# Nanobody substitutions against a DUF6998 domain-containing protein

The target was a DUF6998 domain-containing protein from Actinomycetes.

Target sequence: MAKIDFELGKLGVRDLLRLELAITAELRGRGLVRTNNKPLGDIAECVVWRARGGVLEPNSTKSHDITTVDGRRIQVKAMGGRAAGPAAKFSPFRSIDFDSAIFLVFDVDCELAEAYEVPAKSVCEQIRFVAHVNGRQPTLREVRALGTDVVDEIRTAYSGLDVDVV

Starting nanobody, numbered sequentially along its chain: QVQLQESGGGLVQAGGSLRLSCAASGTGFIINGMGWYRQAPGKEREFVAAIFLSGSTRYADSVKGRFTISRDNAKNTVYLQMNSLKPEDTAVYYCAVAVRFLRSGETNLYWGQGTQVTVSS

All structures and binding effects described here were inferred by computation, not observed in experiments.

## 1. p.Arg58Lys and p.Thr107Met

With p.Arg58Lys in CDR2 and p.Thr107Met in CDR3, the design greatly underperformed the starting nanobody in silico. Binder Arg58 had formed a salt bridge with target Asp70, while Thr107 had touched target Trp49, Val55 and Leu56 and hydrogen-bonded to the Leu56 backbone. No reliable pose emerged, and either substitution could have been responsible.

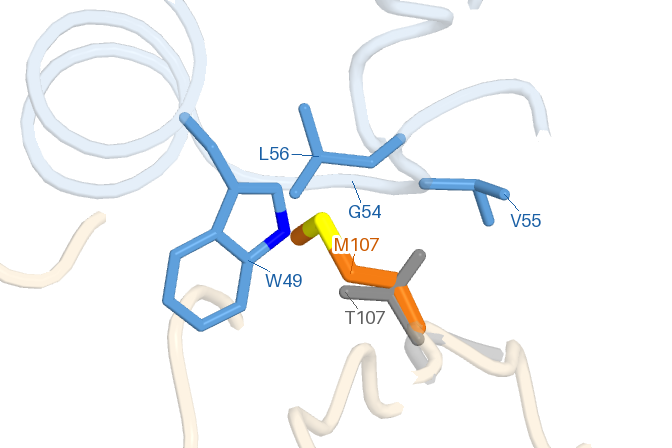
The p.Thr107Met variant is overlaid on the earlier pose, with the old side chain gray, the new one orange and target Trp49, Gly54, Val55 and Leu56 blue. Each close-up shows one of several predicted models, with close polar atoms joined by dashes; the description keeps to bonds found in a majority of the models.

## 2. p.Ile30His and p.Ala98Asn

Combining p.Ile30His in CDR1 with p.Ala98Asn in CDR3 made the modelled interaction much weaker. Binder Ile30 had rested against target Asp164, and Ala98 against target Gly54. A larger polar residue may fit poorly beside that glycine, but the pose was uncertain and the two effects could not be separated.

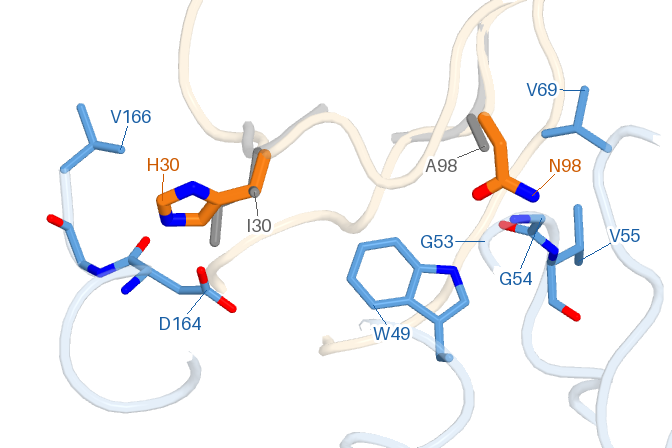
The p.Ile30His and p.Ala98Asn variant is overlaid on the earlier pose near target Gly54 and Asp164.

## 3. p.Phe52Tyr

The CDR2 substitution p.Phe52Tyr greatly outperformed the start in silico and became the running best. Phenylalanine had lain against target Arg52 and Gly53. Tyrosine kept those contacts, reached target Val69, and hydrogen-bonded to the Val69 and Asp70 backbone and the Asp70 side chain. Its hydroxyl probably anchored the ring to this loop. Binder Ile30 also gained contact with target Trp49, and binder Ala50 with Val69.

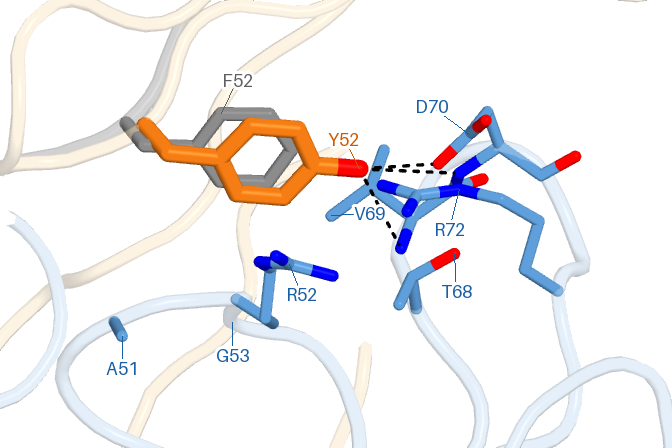
Binder p.Phe52Tyr is shown with target Arg52, Gly53, Val69 and Asp70.

## 4. p.Ile30Met and p.Gly33Gln

The CDR1 pair p.Ile30Met and p.Gly33Gln fell far below the running best in silico. Binder Ile30 had contacted target Trp49 and Asp164, while Gly33 had grazed target Gly53, Gly54 and Val69. Glutamine may have lacked room there, although no dependable pose was available to support this.

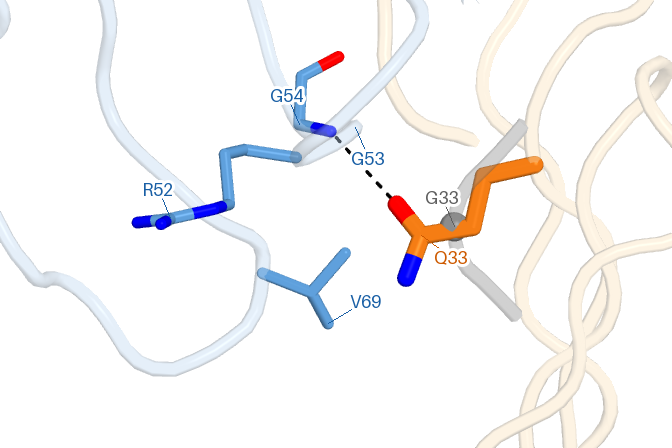
Binder p.Gly33Gln is shown with target Gly53, Gly54 and Val69.

## 5. p.Asn32Arg and p.Tyr52Asn

After p.Asn32Arg in CDR1 and p.Tyr52Asn in CDR2, the modelled interaction got far weaker. Binder Asn32 had hydrogen-bonded to the backbone of target Trp49 and Arg50, near the end of a helix, and Tyr52 had held the target's Val69–Asp70 loop. Replacing both plausibly removed key polar anchors, and the complex could not be placed with confidence.

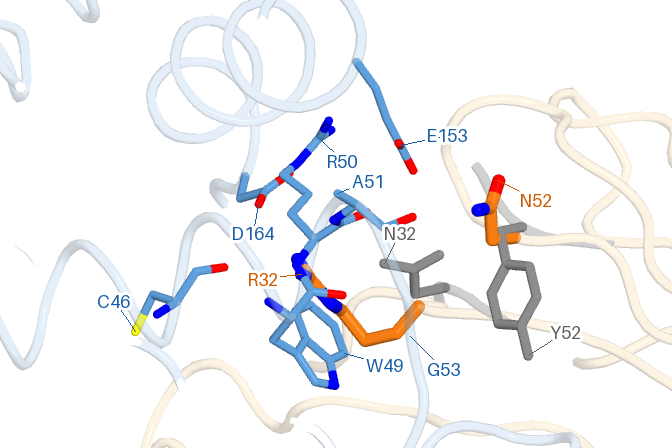
The p.Asn32Arg and p.Tyr52Asn variant is overlaid on the earlier pose near target Trp49, Arg50 and Gly53.

## 6. p.Glu106Tyr and p.Asn108Gly

The design carrying p.Glu106Tyr and p.Asn108Gly, both in CDR3, outperformed the running best in silico and replaced it. Binder position 106 had no consistent target contact before or after, and position 108 only brushed target Val55 in both. Binder Asn32 lost its packing against target Arg50. These contacts did not explain the gain, and neither substitution could be credited alone.

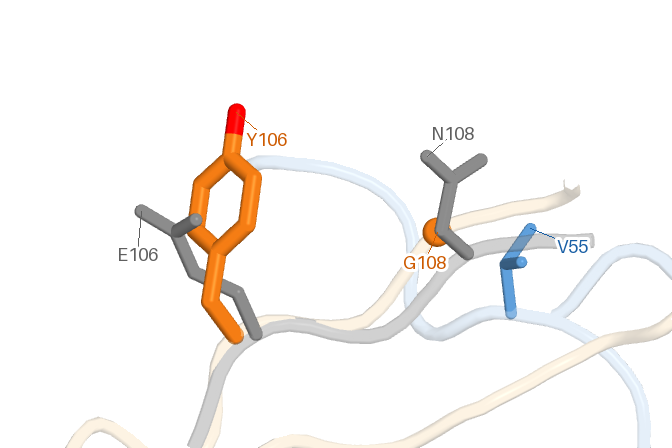
Binder p.Glu106Tyr and p.Asn108Gly are shown with target Val55.

## 7. p.Ile30Tyr

Introducing p.Ile30Tyr into CDR1 weakened the modelled interaction. Tyrosine met target Trp49 and Asp164, just as isoleucine had. Binder Asn32 regained packing with target Arg50 and binder Thr107 with Trp49, but binder Leu102 lost target Val166. The ring may have shifted neighbouring loops without finding a new partner itself.

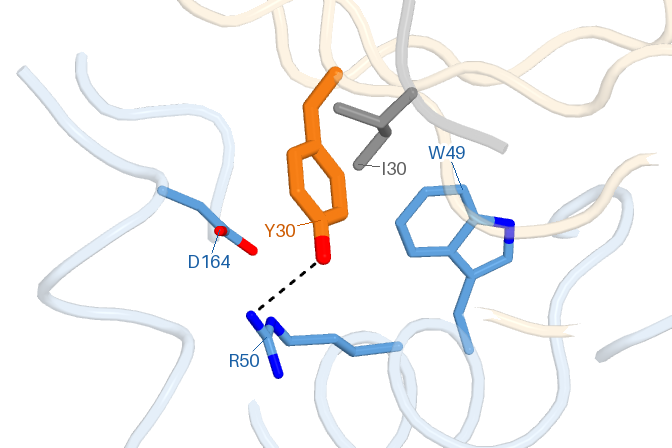
Binder p.Ile30Tyr is shown with target Trp49, Arg50 and Asp164.

## 8. p.Tyr52Ser and p.Leu102Lys

Together, p.Tyr52Ser in CDR2 and p.Leu102Lys in CDR3 underperformed by a wide margin in silico. Serine only skimmed target Ala51, giving up tyrosine's packing and its hydrogen bonds to target Val69 and Asp70. Its hydroxyl was presumably on too short a side chain. Lysine scarcely reached target Val166, a hydrophobic partner of the original leucine, so both changes may have contributed.

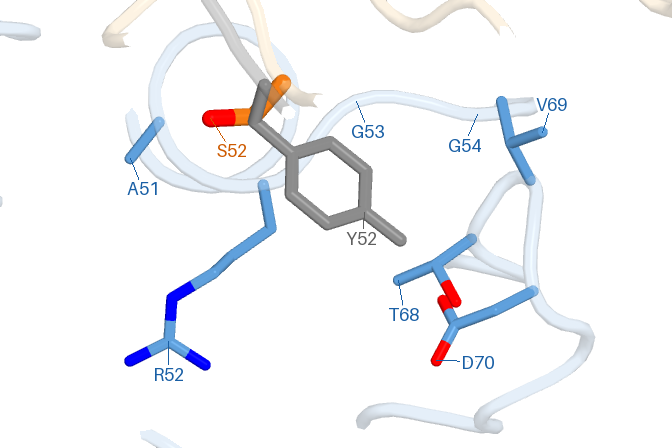
Binder p.Tyr52Ser is shown with target Ala51, Gly53, Val69 and Asp70.

## 9. p.Leu109Ala

The modelled interaction became much weaker with p.Leu109Ala in CDR3. Leucine had only lightly touched target Val55 and Val69, and alanine still grazed Val55. Elsewhere, binder Arg58 lost packing with target Arg72, and binder Leu102 with target Val166. The direct contacts seemed too slight to explain the drop, so leucine may have supported the shape of CDR3.

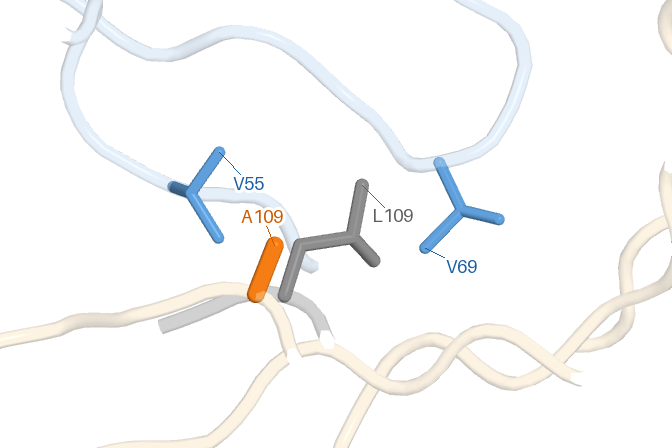
Binder p.Leu109Ala is shown with target Val55 and Val69.

## 10. p.Asn32His and p.Arg100Met

Pairing p.Asn32His in CDR1 with p.Arg100Met in CDR3 gave a design that severely underperformed in silico. Binder Asn32 had hydrogen-bonded to the backbone of target Trp49, Arg50 and Gly54, and binder Arg100 had lain against Trp49. Histidine may not reproduce the amide's geometry, and methionine lacks a charge to set against an aromatic ring. Without a credible pose, both explanations remained tentative.

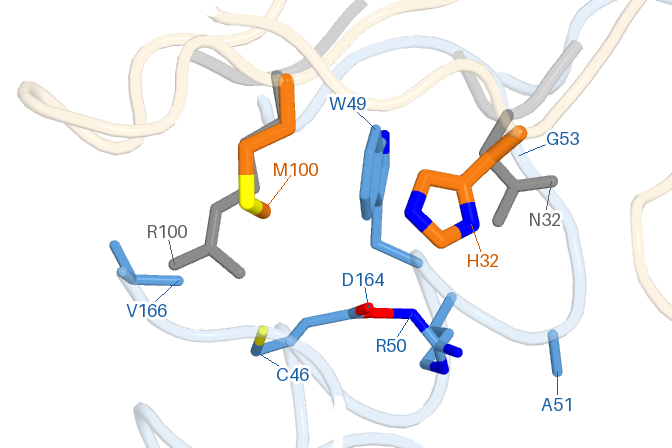
Binder p.Asn32His and p.Arg100Met are shown with target Trp49, Arg50 and Asp164.

## 11. p.Gly35Gln

On its own, p.Gly35Gln in CDR1 sharply weakened the modelled interaction. Glycine had been in marginal contact with target Val69, and the glutamine design had no well-defined pose. A long polar side chain probably crowded the space beside this valine or disturbed the nanobody's own packing.

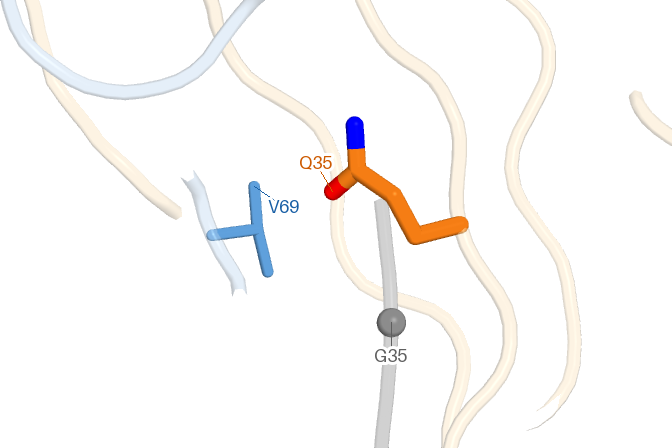
Binder p.Gly35Gln is shown with target Val69.

## 12. p.Thr107Ser

With p.Thr107Ser in CDR3, the modelled interaction got stronger, and the design became the running best. Serine kept threonine's contacts with target Val55 and Leu56, including the hydrogen bond to the Leu56 backbone. Binder Phe47 now reached target Val69, binder Leu53 touched target Arg50, and binder Arg100 formed a salt bridge with target Asp164. Removing a methyl group may have let the surfaces settle closer.

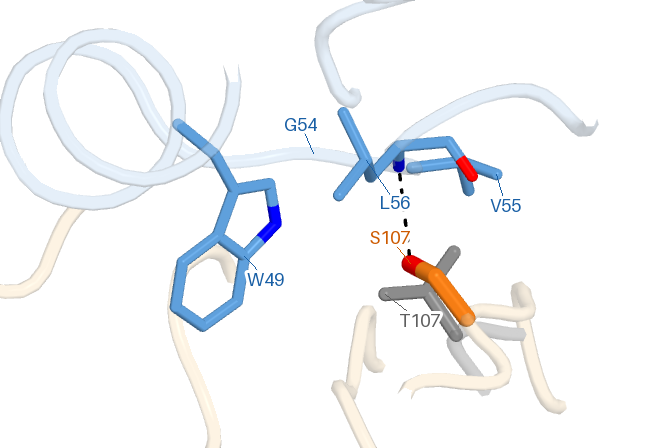
Binder p.Thr107Ser is shown with target Trp49, Val55 and Leu56.

## 13. p.Ala50Val

The CDR2 substitution p.Ala50Val underperformed the running best in silico. Valine retained alanine's contact with target Val69 and added target Asp70. However, binder Phe47 lost Val69, Tyr52 lost target Thr68, and Leu102 lost target Asp164. The branched side chain probably held its neighbours away from the target.

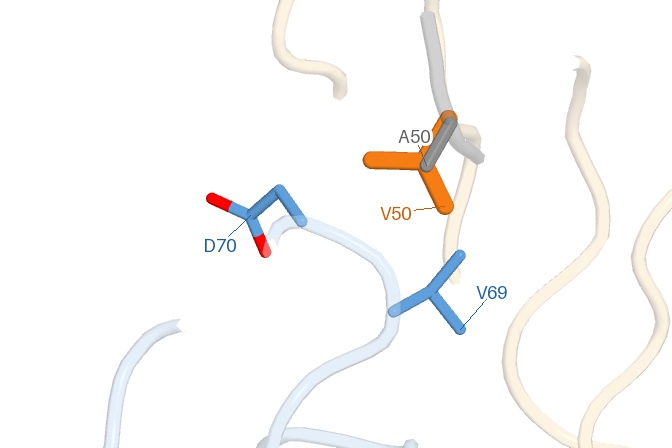
Binder p.Ala50Val is shown with target Val69 and Asp70.

## 14. p.Ser107Arg

A far weaker modelled interaction followed p.Ser107Arg in CDR3. Arginine reached target Cys46 and Trp49 and hydrogen-bonded to Leu56 through its main chain, but gave up serine's contact with Val55. Binder Ile30 lost Trp49, Phe47 lost target Val69, and Asn32 lost its backbone bond to target Gly54. As design 12 had suggested, this site appeared to prefer a small residue.

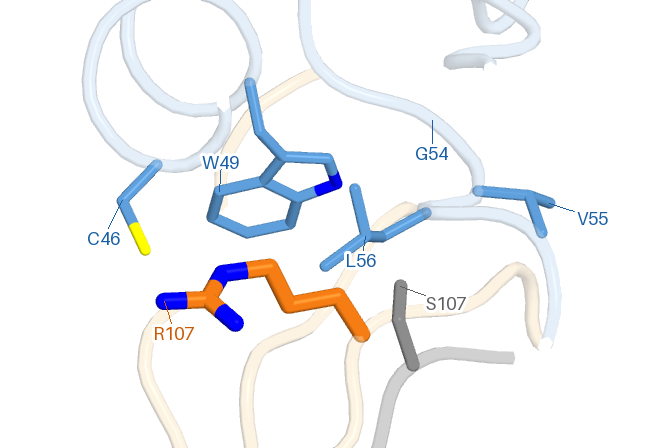
Binder p.Ser107Arg is shown with target Cys46, Trp49, Val55 and Leu56.

## 15. p.Tyr52Phe

The CDR2 reversion p.Tyr52Phe underperformed in silico. The ring still lay against target Gly53, Thr68 and Val69 and also touched target Arg52, but the hydrogen bonds to Val69 and Asp70 disappeared. Binder Phe47 lost Val69 as well. Together with design 3, this pointed to the hydroxyl as the source of tyrosine's advantage.

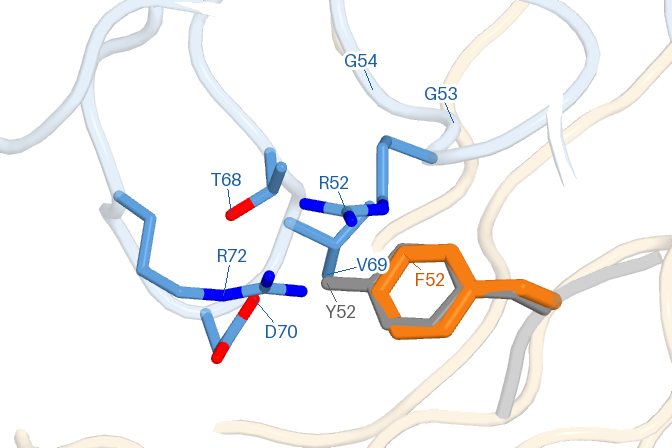
Binder p.Tyr52Phe is shown with target Gly53, Thr68, Val69 and Asp70.

## 16. p.Ser54Met

The modelled interaction was essentially unchanged by p.Ser54Met in CDR2, and the substitution was not kept. Serine had just grazed target Ala51, whereas methionine lay against target Ala51, Glu153, Thr156 and Ala157. The added contact may have been offset by the cost of ordering a flexible side chain on a partly polar surface.

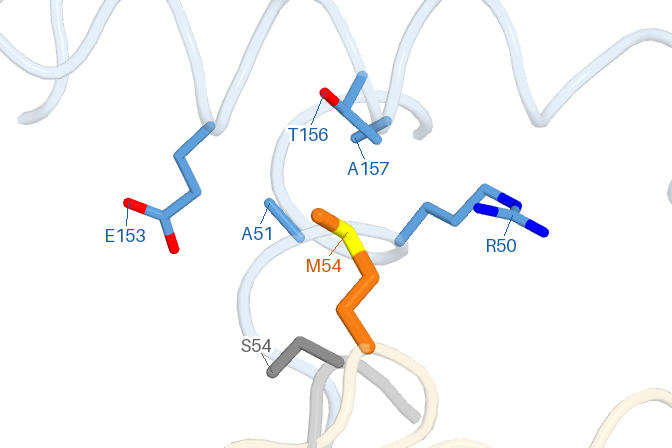
Binder p.Ser54Met is shown with target Ala51, Glu153, Thr156 and Ala157.

## 17. p.Gly33Asp and p.Ser107Thr

With p.Gly33Asp in CDR1 and p.Ser107Thr in CDR3, the design heavily underperformed in silico. Binder Gly33 had sat at the edge of target Val69, and Ser107 against target Val55 and Leu56. No trustworthy pose was found. Because threonine had been compatible with earlier poses, a charge beside Val69 was the likelier cause, though it was not tested alone.

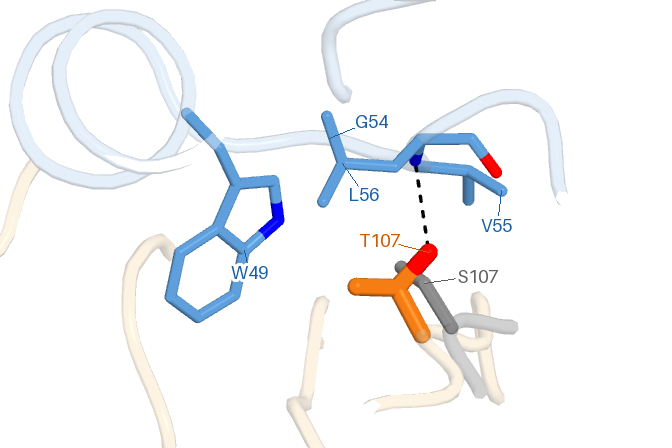
Binder p.Ser107Thr is shown with target Trp49, Val55 and Leu56.

## Final design and target preferences

Design 12 was the overall best, carrying p.Phe52Tyr, p.Glu106Tyr, p.Thr107Ser and p.Asn108Gly. It greatly outperformed the start in silico, and its interface was predicted with confidence.

Final sequence: QVQLQESGGGLVQAGGSLRLSCAASGTGFIINGMGWYRQAPGKEREFVAAIYLSGSTRYADSVKGRFTISRDNAKNTVYLQMNSLKPEDTAVYYCAVAVRFLRSGYSGLYWGQGTQVTVSS

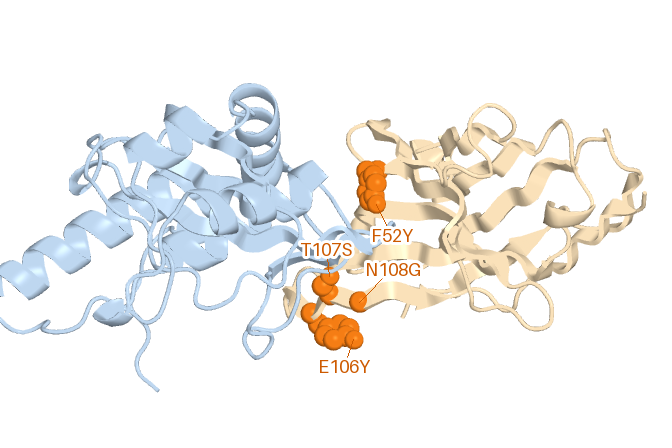
The final complex is shown with the target pale blue, the binder pale orange and the side chains that differ from the start as orange spheres.

Around the target's Val69–Asp70 loop, the predictions favored tyrosine at binder position 52, with a ring for packing and a hydroxyl for hydrogen bonding. Binder Tyr37, Phe47, Arg58 and the small Ala50 completed that patch. Beside target Val55 and Leu56, they favored a small polar serine at 107. The Tyr106 and Gly108 pair was preferred, for reasons that remained unclear.

The best model also used binder Asn32 to bond to the backbone of target Trp49 and Arg50, Ile30 and Arg100 to engage Trp49 and Asp164, and Leu102 to cover target Val166. Of these, only Ile30 was tested alone, and it fared better than tyrosine.

The predictions argued against added bulk at binder positions 35, 50 and 107, against shortening Leu109 and, less certainly, against replacing Gly33. Extra contacts at one residue brought no predicted benefit when its neighbours lost theirs.